# Mutating a nanobody against a DUF1799 protein

The target is a DUF1799 domain-containing protein from Alcaligenaceae, possibly just one domain of the full protein. Its site combines a short N-terminal loop with a largely hydrophobic helical surface that includes several glutamates.

Target sequence: MWPENLPTFEAFIALSHCWTWVAPAMGRPVRVGIPSAEIESTLRLLRVKRRVRREMFIELRAMERAALEVFESNE

Starting nanobody (VHH): EVQLVESGGGLVQPGGSLRLSCAASGFTISNYPMSWVRQAPGKGLEWIGVIIFGGPTFYNPSLKSLVTISRDNSKNTLYLQMNSLRAEDTATYYCARDSPESFLRGRFEMDIWGQGTTVTVSS

Structure prediction before any mutation:
């Protein structure tokens, strides 16, 4: 088992095209987060069992926060 | 020079606990995903878990109840706490660094490895 085979990482990669972008008045658009509805539909489509959905959601939000830090560093 | 040096291995009785250390030099550990990996004699590599920057940890489900990964940024050191050790946990334990982008791509290539520290669980 490697990290990329964990269900949470698989779900995170499946969400890679679902980031919300905002355009400030001055500057380039930036990513701000992944909508909860996209996460919900993705977990349902991946047939994630109900008993682990809460834990996976919390993990995905932690991954989202980490990704935002990388995006900000790469500005 | 970028280095990882594991320590804390040794002989431990079944049911015992052990904390392994991984001292990093040449880079700041909190800026990288850091993994623990083990290799039992005659077996392949088995991933234990990863701590990513910002602090979340993820574990191999088969080991999740037995291990805890942590870090001390002031000492630039990664830790692996292991509890309720069994003979099957006898292995060489390695720490490894991956690129910050690895979890975004969903592929962990682990570019820097330590030399390993050996844990023997025996009565």
């Amino acid at each position: 088992m490697w990290p990329e085979n964990l269900p949470t990482f698989e779900a995170f990669i499946a969400l890679s095209h679902c980031w919300t972008w905002v355009a400030p008045a001055m500057g380039r658009p930036v990513r701000v987060g992944i909508p909860s509805a996209e996460i919900e539909s993705t977990l349902r489509l991946l047939r994630v069992k109900r008993r682990v959905r809460r834990e996976m959601f919390i993990e995905l939000r932690a991954m989202e926060r980490a990704a935002l830090e990388v995006f900000e560093s790469n500005e | 020079e970028v280095q990882l040096v594991e320590s804390g291995g040794g002989l431990v009785q079944p049911g015992g606990s052990l904390r392994l250390s991984c001292a990093a030099s040449g880079f700041t550990i909190s800026n990288y995903p850091m993994s623990w990996v083990r290799q039992a004699p005659g077996k392949g590599l088995e991933w234990i878990g990863v701590i990513i920057f910002g602090g979340p940890t993820f574990y191999n489900p088969s080991l999740k109840s037995l291990v805890t990964i942590s870090r001390d940024n002031s000492k630039n050191t990664l830790y692996l706490q292991m509890n309720s050790l069994r003979a099957e946990d006898t292995a060489t334990y390695y720490c490894a660094r991956d690129s910050p982008e690895s979890f975004l791509r969903g592929r962990f290539e682990m570019d820097i490895w330590g030399q390993g520290t050996t844990v023997t669980v025996s009565s």

Numbering runs sequentially along each chain, not by an antibody scheme. All structures and binding effects here come from computation rather than experiment.

In the starting model, the binder's CDR2 (Phe53, Pro56, Phe58) and CDR3 (Phe103, Leu104, Phe108) lie against the helices, while framework residues, including Trp47, cover the target's Met1 and Trp2. Each candidate adds one mutation to the reference, the best design so far, which is initially the starting nanobody.

## Candidate 1: F108A

F108A is predicted to weaken binding greatly. In CDR3, Phe108 rests against the target's Pro3, Glu4 and Phe9 and makes a backbone hydrogen bond to Glu4. The alanine variant has no reliable bound model, but a methyl group probably leaves much of this patch uncovered.

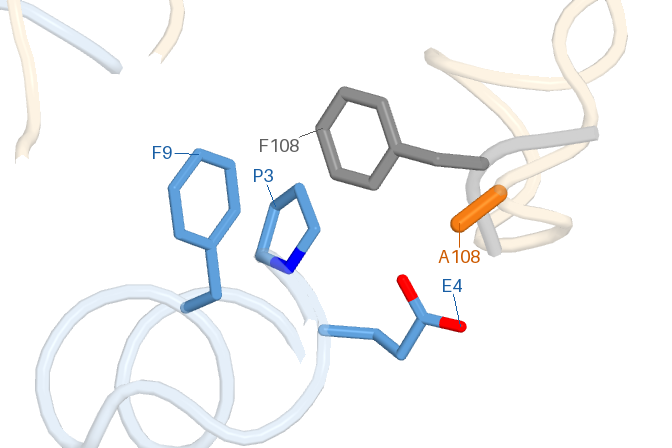
F108A laid onto the reference pose, with the old side chain gray, the new one orange, and target Pro3, Glu4 and Phe9 blue. The close-ups each come from a single predicted structure, whose polar contacts are dashed; the text counts only contacts that most of the models share.

## Candidate 2: G106S

G106S scores below the reference. Gly106 in CDR3 only grazes the target's Glu4 and Ile13, and the variant's placement is uncertain, so contacts do not explain the loss. Glycine may allow a backbone shape that serine disfavors.

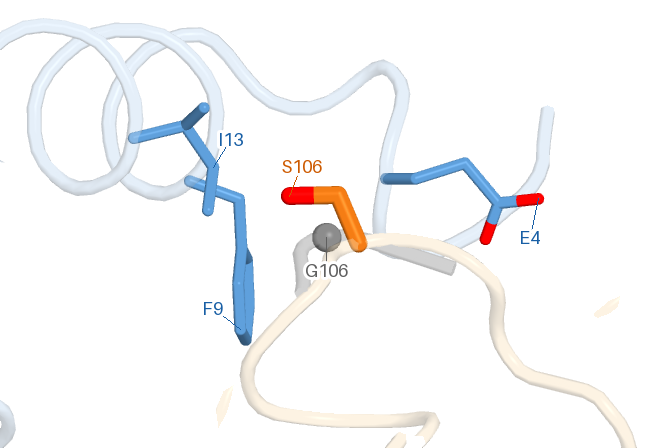
G106S overlaid on the reference pose, near target Glu4, Phe9 and Ile13.

## Candidate 3: F108Y

F108Y brings a large predicted loss. Tyrosine keeps the ring that meets the target's Pro3, Glu4 and Phe9, yet no convincing complex emerges. Its added hydroxyl may be poorly accommodated, since burying a polar group without a partner is costly.

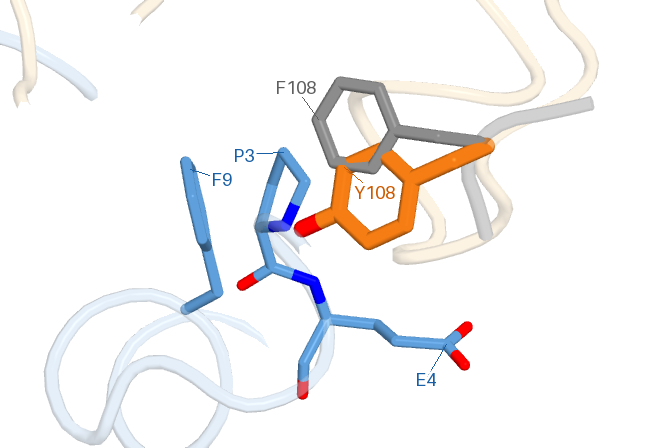
F108Y beside target Pro3, Glu4 and Phe9.

## Candidate 4: L104N

L104N is predicted to destabilize the complex severely. Leu104 in CDR3 nestles among the target's Phe12, Ala67, Val70 and Phe71, all nonpolar. Asparagine, which yields no dependable pose, is similar in size but polar, suggesting that this patch needs hydrophobicity.

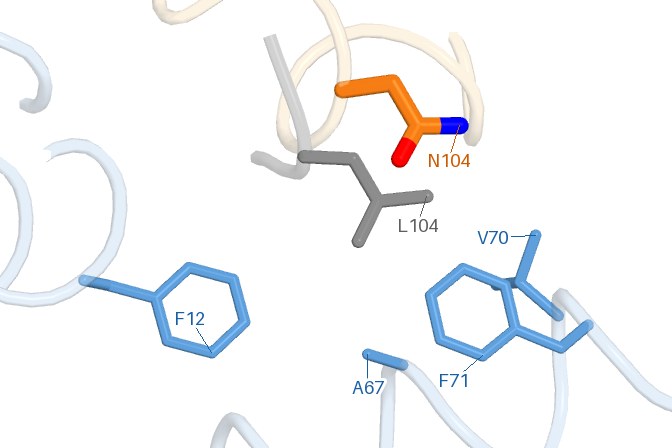
L104N placed on the reference pose, with target Phe12, Ala67, Val70 and Phe71.

## Candidate 5: F58Y

With F58Y, the design scores far below the reference. Phe58 in CDR2 sits against the target's Phe9, Glu59 and Met63, bridging distant parts of its sequence. The tyrosine variant cannot be placed reliably; perhaps the fit leaves no room for a hydroxyl.

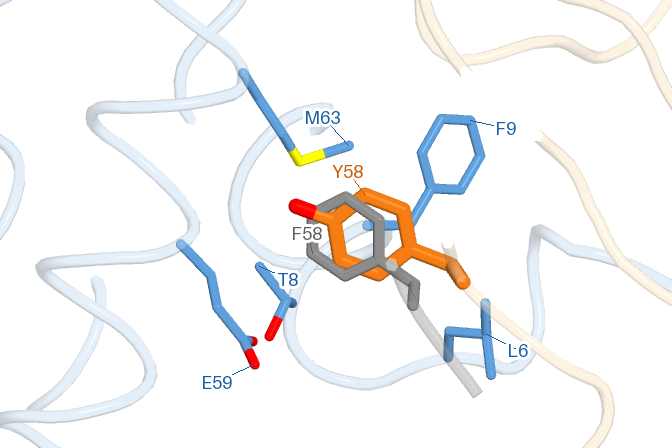
F58Y among target Leu6, Thr8, Phe9, Glu59 and Met63.

## Candidate 6: R105P

R105P is predicted to weaken binding sharply. Arg105 in CDR3 merely brushes the target's Ile13, too little to account for the result, and the variant's binding mode is unresolved. Proline restricts the backbone and removes its amide hydrogen, which could distort the loop carrying Phe103 and Leu104.

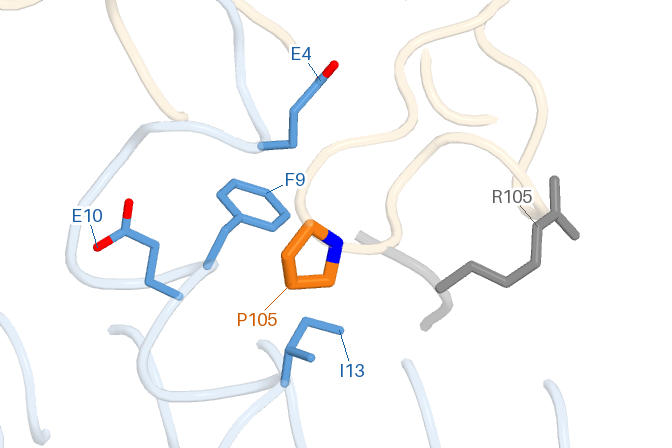
R105P superimposed on the reference pose, near target Glu4, Phe9, Glu10 and Ile13.

## Candidate 7: F108R

A large predicted loss follows F108R. The ring's contacts with the target's Pro3, Glu4 and Phe9 give way to no trustworthy arrangement. Although arginine could in principle pair with Glu4, a flexible, charged chain seems a poor substitute for a flat, nonpolar face.

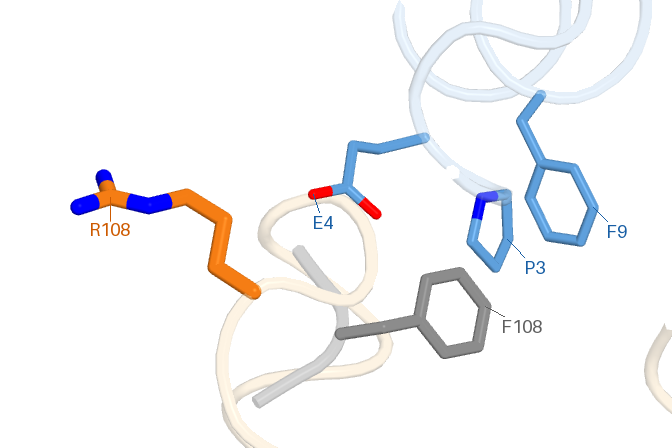
F108R laid onto the reference pose, beside target Pro3, Glu4 and Phe9.

## Candidate 8: F58S

F58S scores far below the reference. The variant has no well-defined pose, but small, polar serine presumably cannot span the space between the target's Phe9 and Met63 as phenylalanine does.

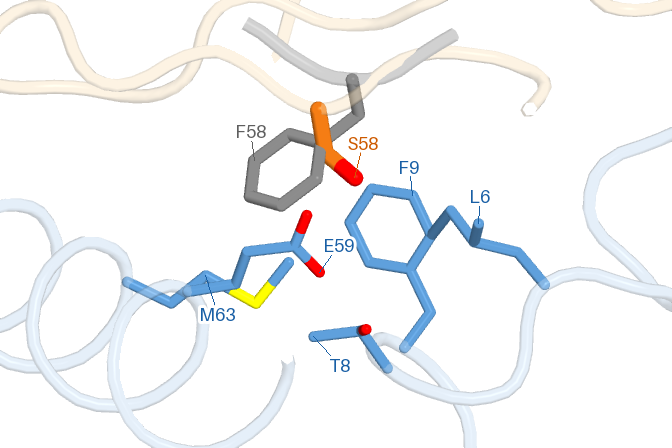
F58S with target Leu6, Thr8, Phe9, Glu59 and Met63.

## Candidate 9: F58N

F58N is predicted to destabilize the complex greatly, and its bound geometry is uncertain too. Asparagine is larger than serine, but its amide is probably a poor partner for the target's Phe9 and Met63, whose aromatic and sulfur-containing side chains suit a phenyl ring.

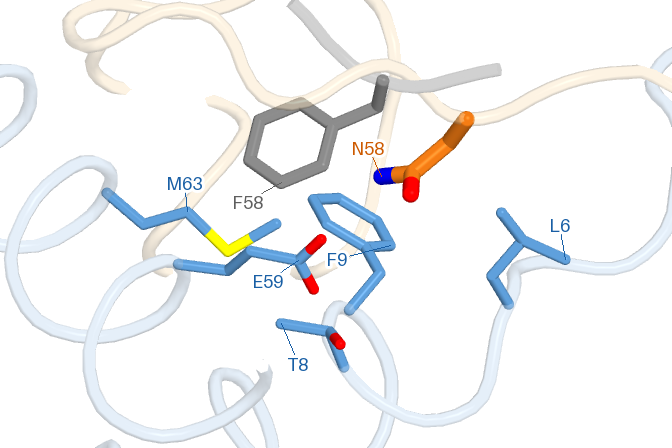
F58N near target Leu6, Thr8, Phe9, Glu59 and Met63.

## Candidate 10: F103E

F103E produces a steep predicted loss. Phe103 in CDR3 covers the target's Phe12, Ala66, Ala67 and Val70, whereas glutamate gives no credible pose. A carboxylate here would likely have to shed water without finding a compensating charge.

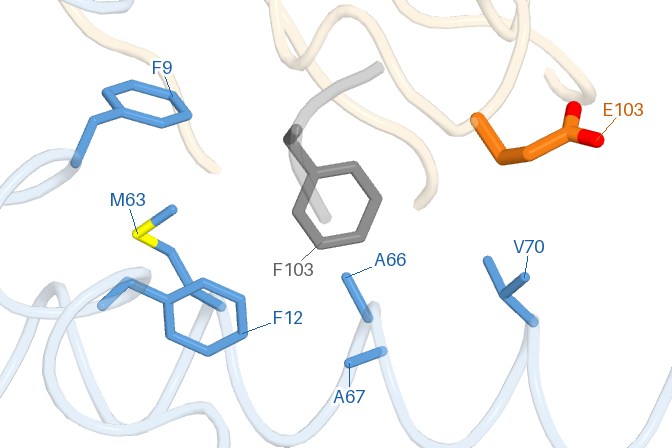
F103E overlaid on the reference pose, with target Phe9, Phe12, Met63, Ala66, Ala67 and Val70.

## Candidate 11: P56Y

P56Y scores about level with the reference and is not kept. Pro56 in CDR2 touches the target's Ala62; tyrosine retains that contact and also reaches Glu59. Meanwhile, the binder's Phe103 loses contact with the target's Phe12, so the changes may offset each other.

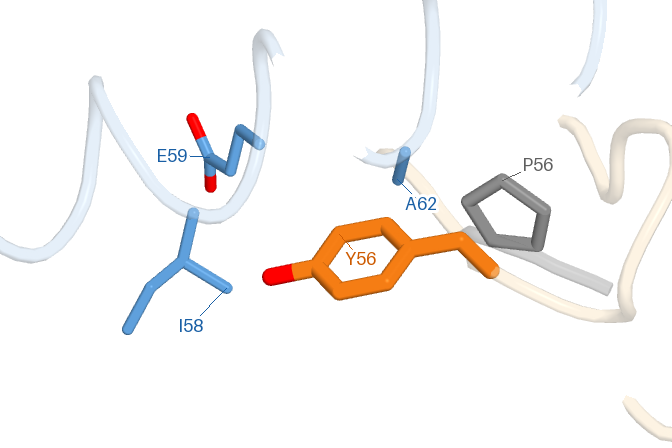
P56Y beside target Ile58, Glu59 and Ala62.

## Candidate 12: P56F

P56F is predicted to weaken binding. With no reliable pose, the fate of the contact with the target's Ala62 is unknown. Because tyrosine is tolerated, bulk alone is an unlikely cause; a ring at this position may need a polar tip to suit its surroundings.

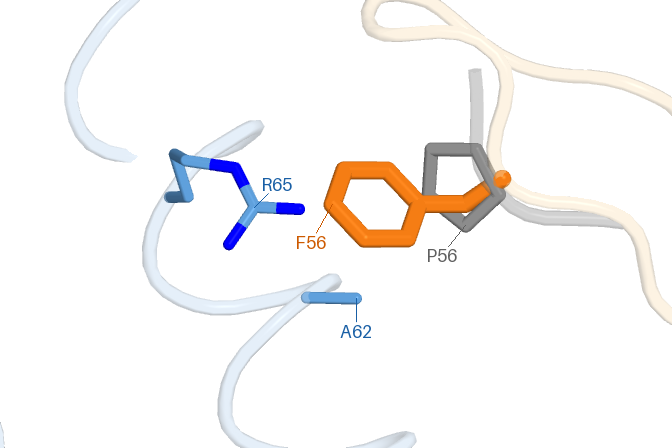
P56F placed on the reference pose, near target Ala62 and Arg65.

## Candidate 13: E101R

E101R leaves predicted binding essentially unchanged, so the starting design remains the reference. At this CDR3 position, glutamate and arginine both just skim the target's Asn74. Tolerance of a charge reversal suggests that charge matters little here.

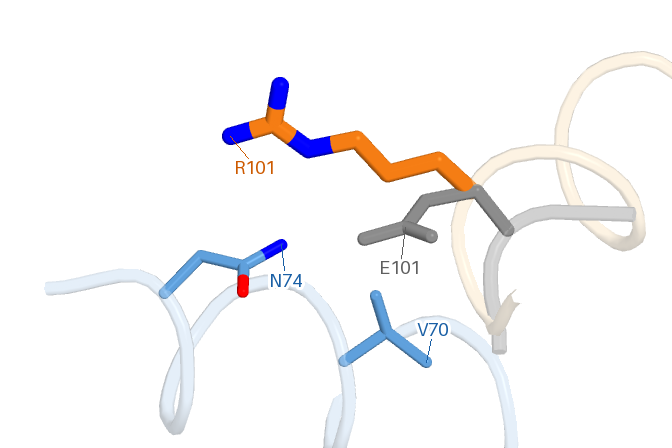
E101R with target Val70 and Asn74.

## Candidate 14: F53I

F53I is predicted to strengthen binding, and this candidate becomes the reference. Phe53 in CDR2 lies against the target's Ala66 and Val70, whereas isoleucine leans on Glu69, presumably along its nonpolar stem. The compact, branched side chain may fit this helix more comfortably, though the shift in contacts does not itself explain the gain.

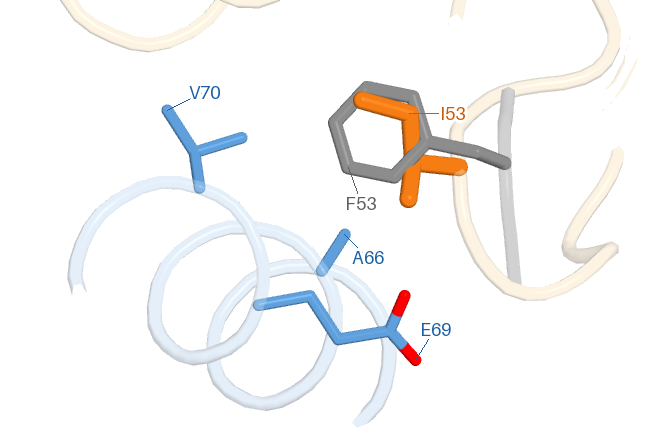
F53I beside target Ala66, Glu69 and Val70.

## Candidate 15: F108W

F108W scores above the F53I reference and is carried forward with it. In that reference, Phe108 contacts the target's Pro3 and Phe9; tryptophan holds both and extends to Glu4. The target's Phe9 also gains contact with the binder's Val50 while losing it with Phe103.

The broader indole plausibly covers this patch better, supplying the surface that alanine lacks without tyrosine's protruding hydroxyl or arginine's charge.

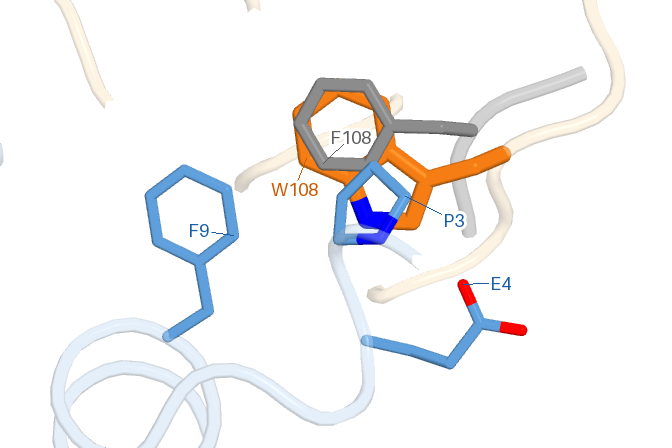
F108W against target Pro3, Glu4 and Phe9.

## Candidate 16: F58W

F58W gives a large predicted loss against the double-mutant reference and is discarded. Tryptophan keeps phenylalanine's contacts with the target's Phe9, Glu59 and Met63 and adds Thr8. However, binder Val50 parts from target Phe9, and the salt bridge between binder Lys64 and target Glu55 disappears. The larger ring may push its neighbors out of position, so a local gain in contact can cost more elsewhere.

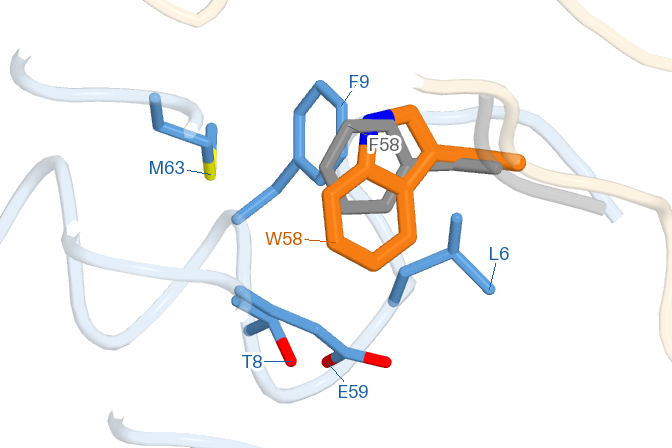
F58W among target Leu6, Thr8, Phe9, Glu59 and Met63.

## The resulting design: F53I and F108W

The best design carries F53I and F108W and scores far above the start, with moderate confidence in its predicted interface.

Final sequence: EVQLVESGGGLVQPGGSLRLSCAASGFTISNYPMSWVRQAPGKGLEWIGVIIIGGPTFYNPSLKSLVTISRDNSKNTLYLQMNSLRAEDTATYYCARDSPESFLRGRWEMDIWGQGTTVTVSS

In this model, the binder's Ile53 touches the target's Glu69 and Val70, Ile52 meets target Met63 and Ala66, and Glu101 forms a hydrogen bond with target Asn74.

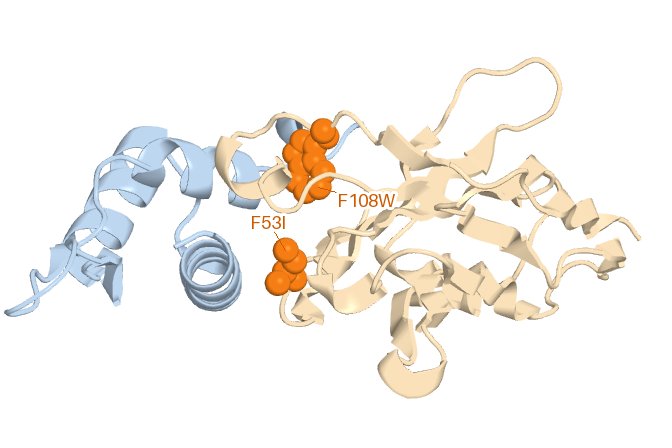
The whole final complex, with the target pale blue, the binder pale orange, and the F53I and F108W side chains as orange spheres.

## What this target wants from a binder

The predictions favor hydrophobic side chains of well-matched shape. In CDR3, that means Phe103 and Leu104 over the target's Phe12, Ala67 and Val70, and a broad aromatic at 108, preferably tryptophan, against target Pro3 and Phe9. In CDR2, position 58 favors phenylalanine over every replacement tried, while 53 prefers isoleucine to phenylalanine. Framework Trp47 and the Lys64 salt bridge also contribute contacts, though neither residue is tested by mutation.

The predictions disfavor small, polar or charged replacements at 58, 103, 104 and 108, including even tyrosine at 58 or 108, as well as extra bulk at 58. They also argue against proline at 105 and serine at 106, where loop shape may matter, and against phenylalanine at 56. Tyrosine at 56 and arginine at 101 are tolerated but bring no predicted gain.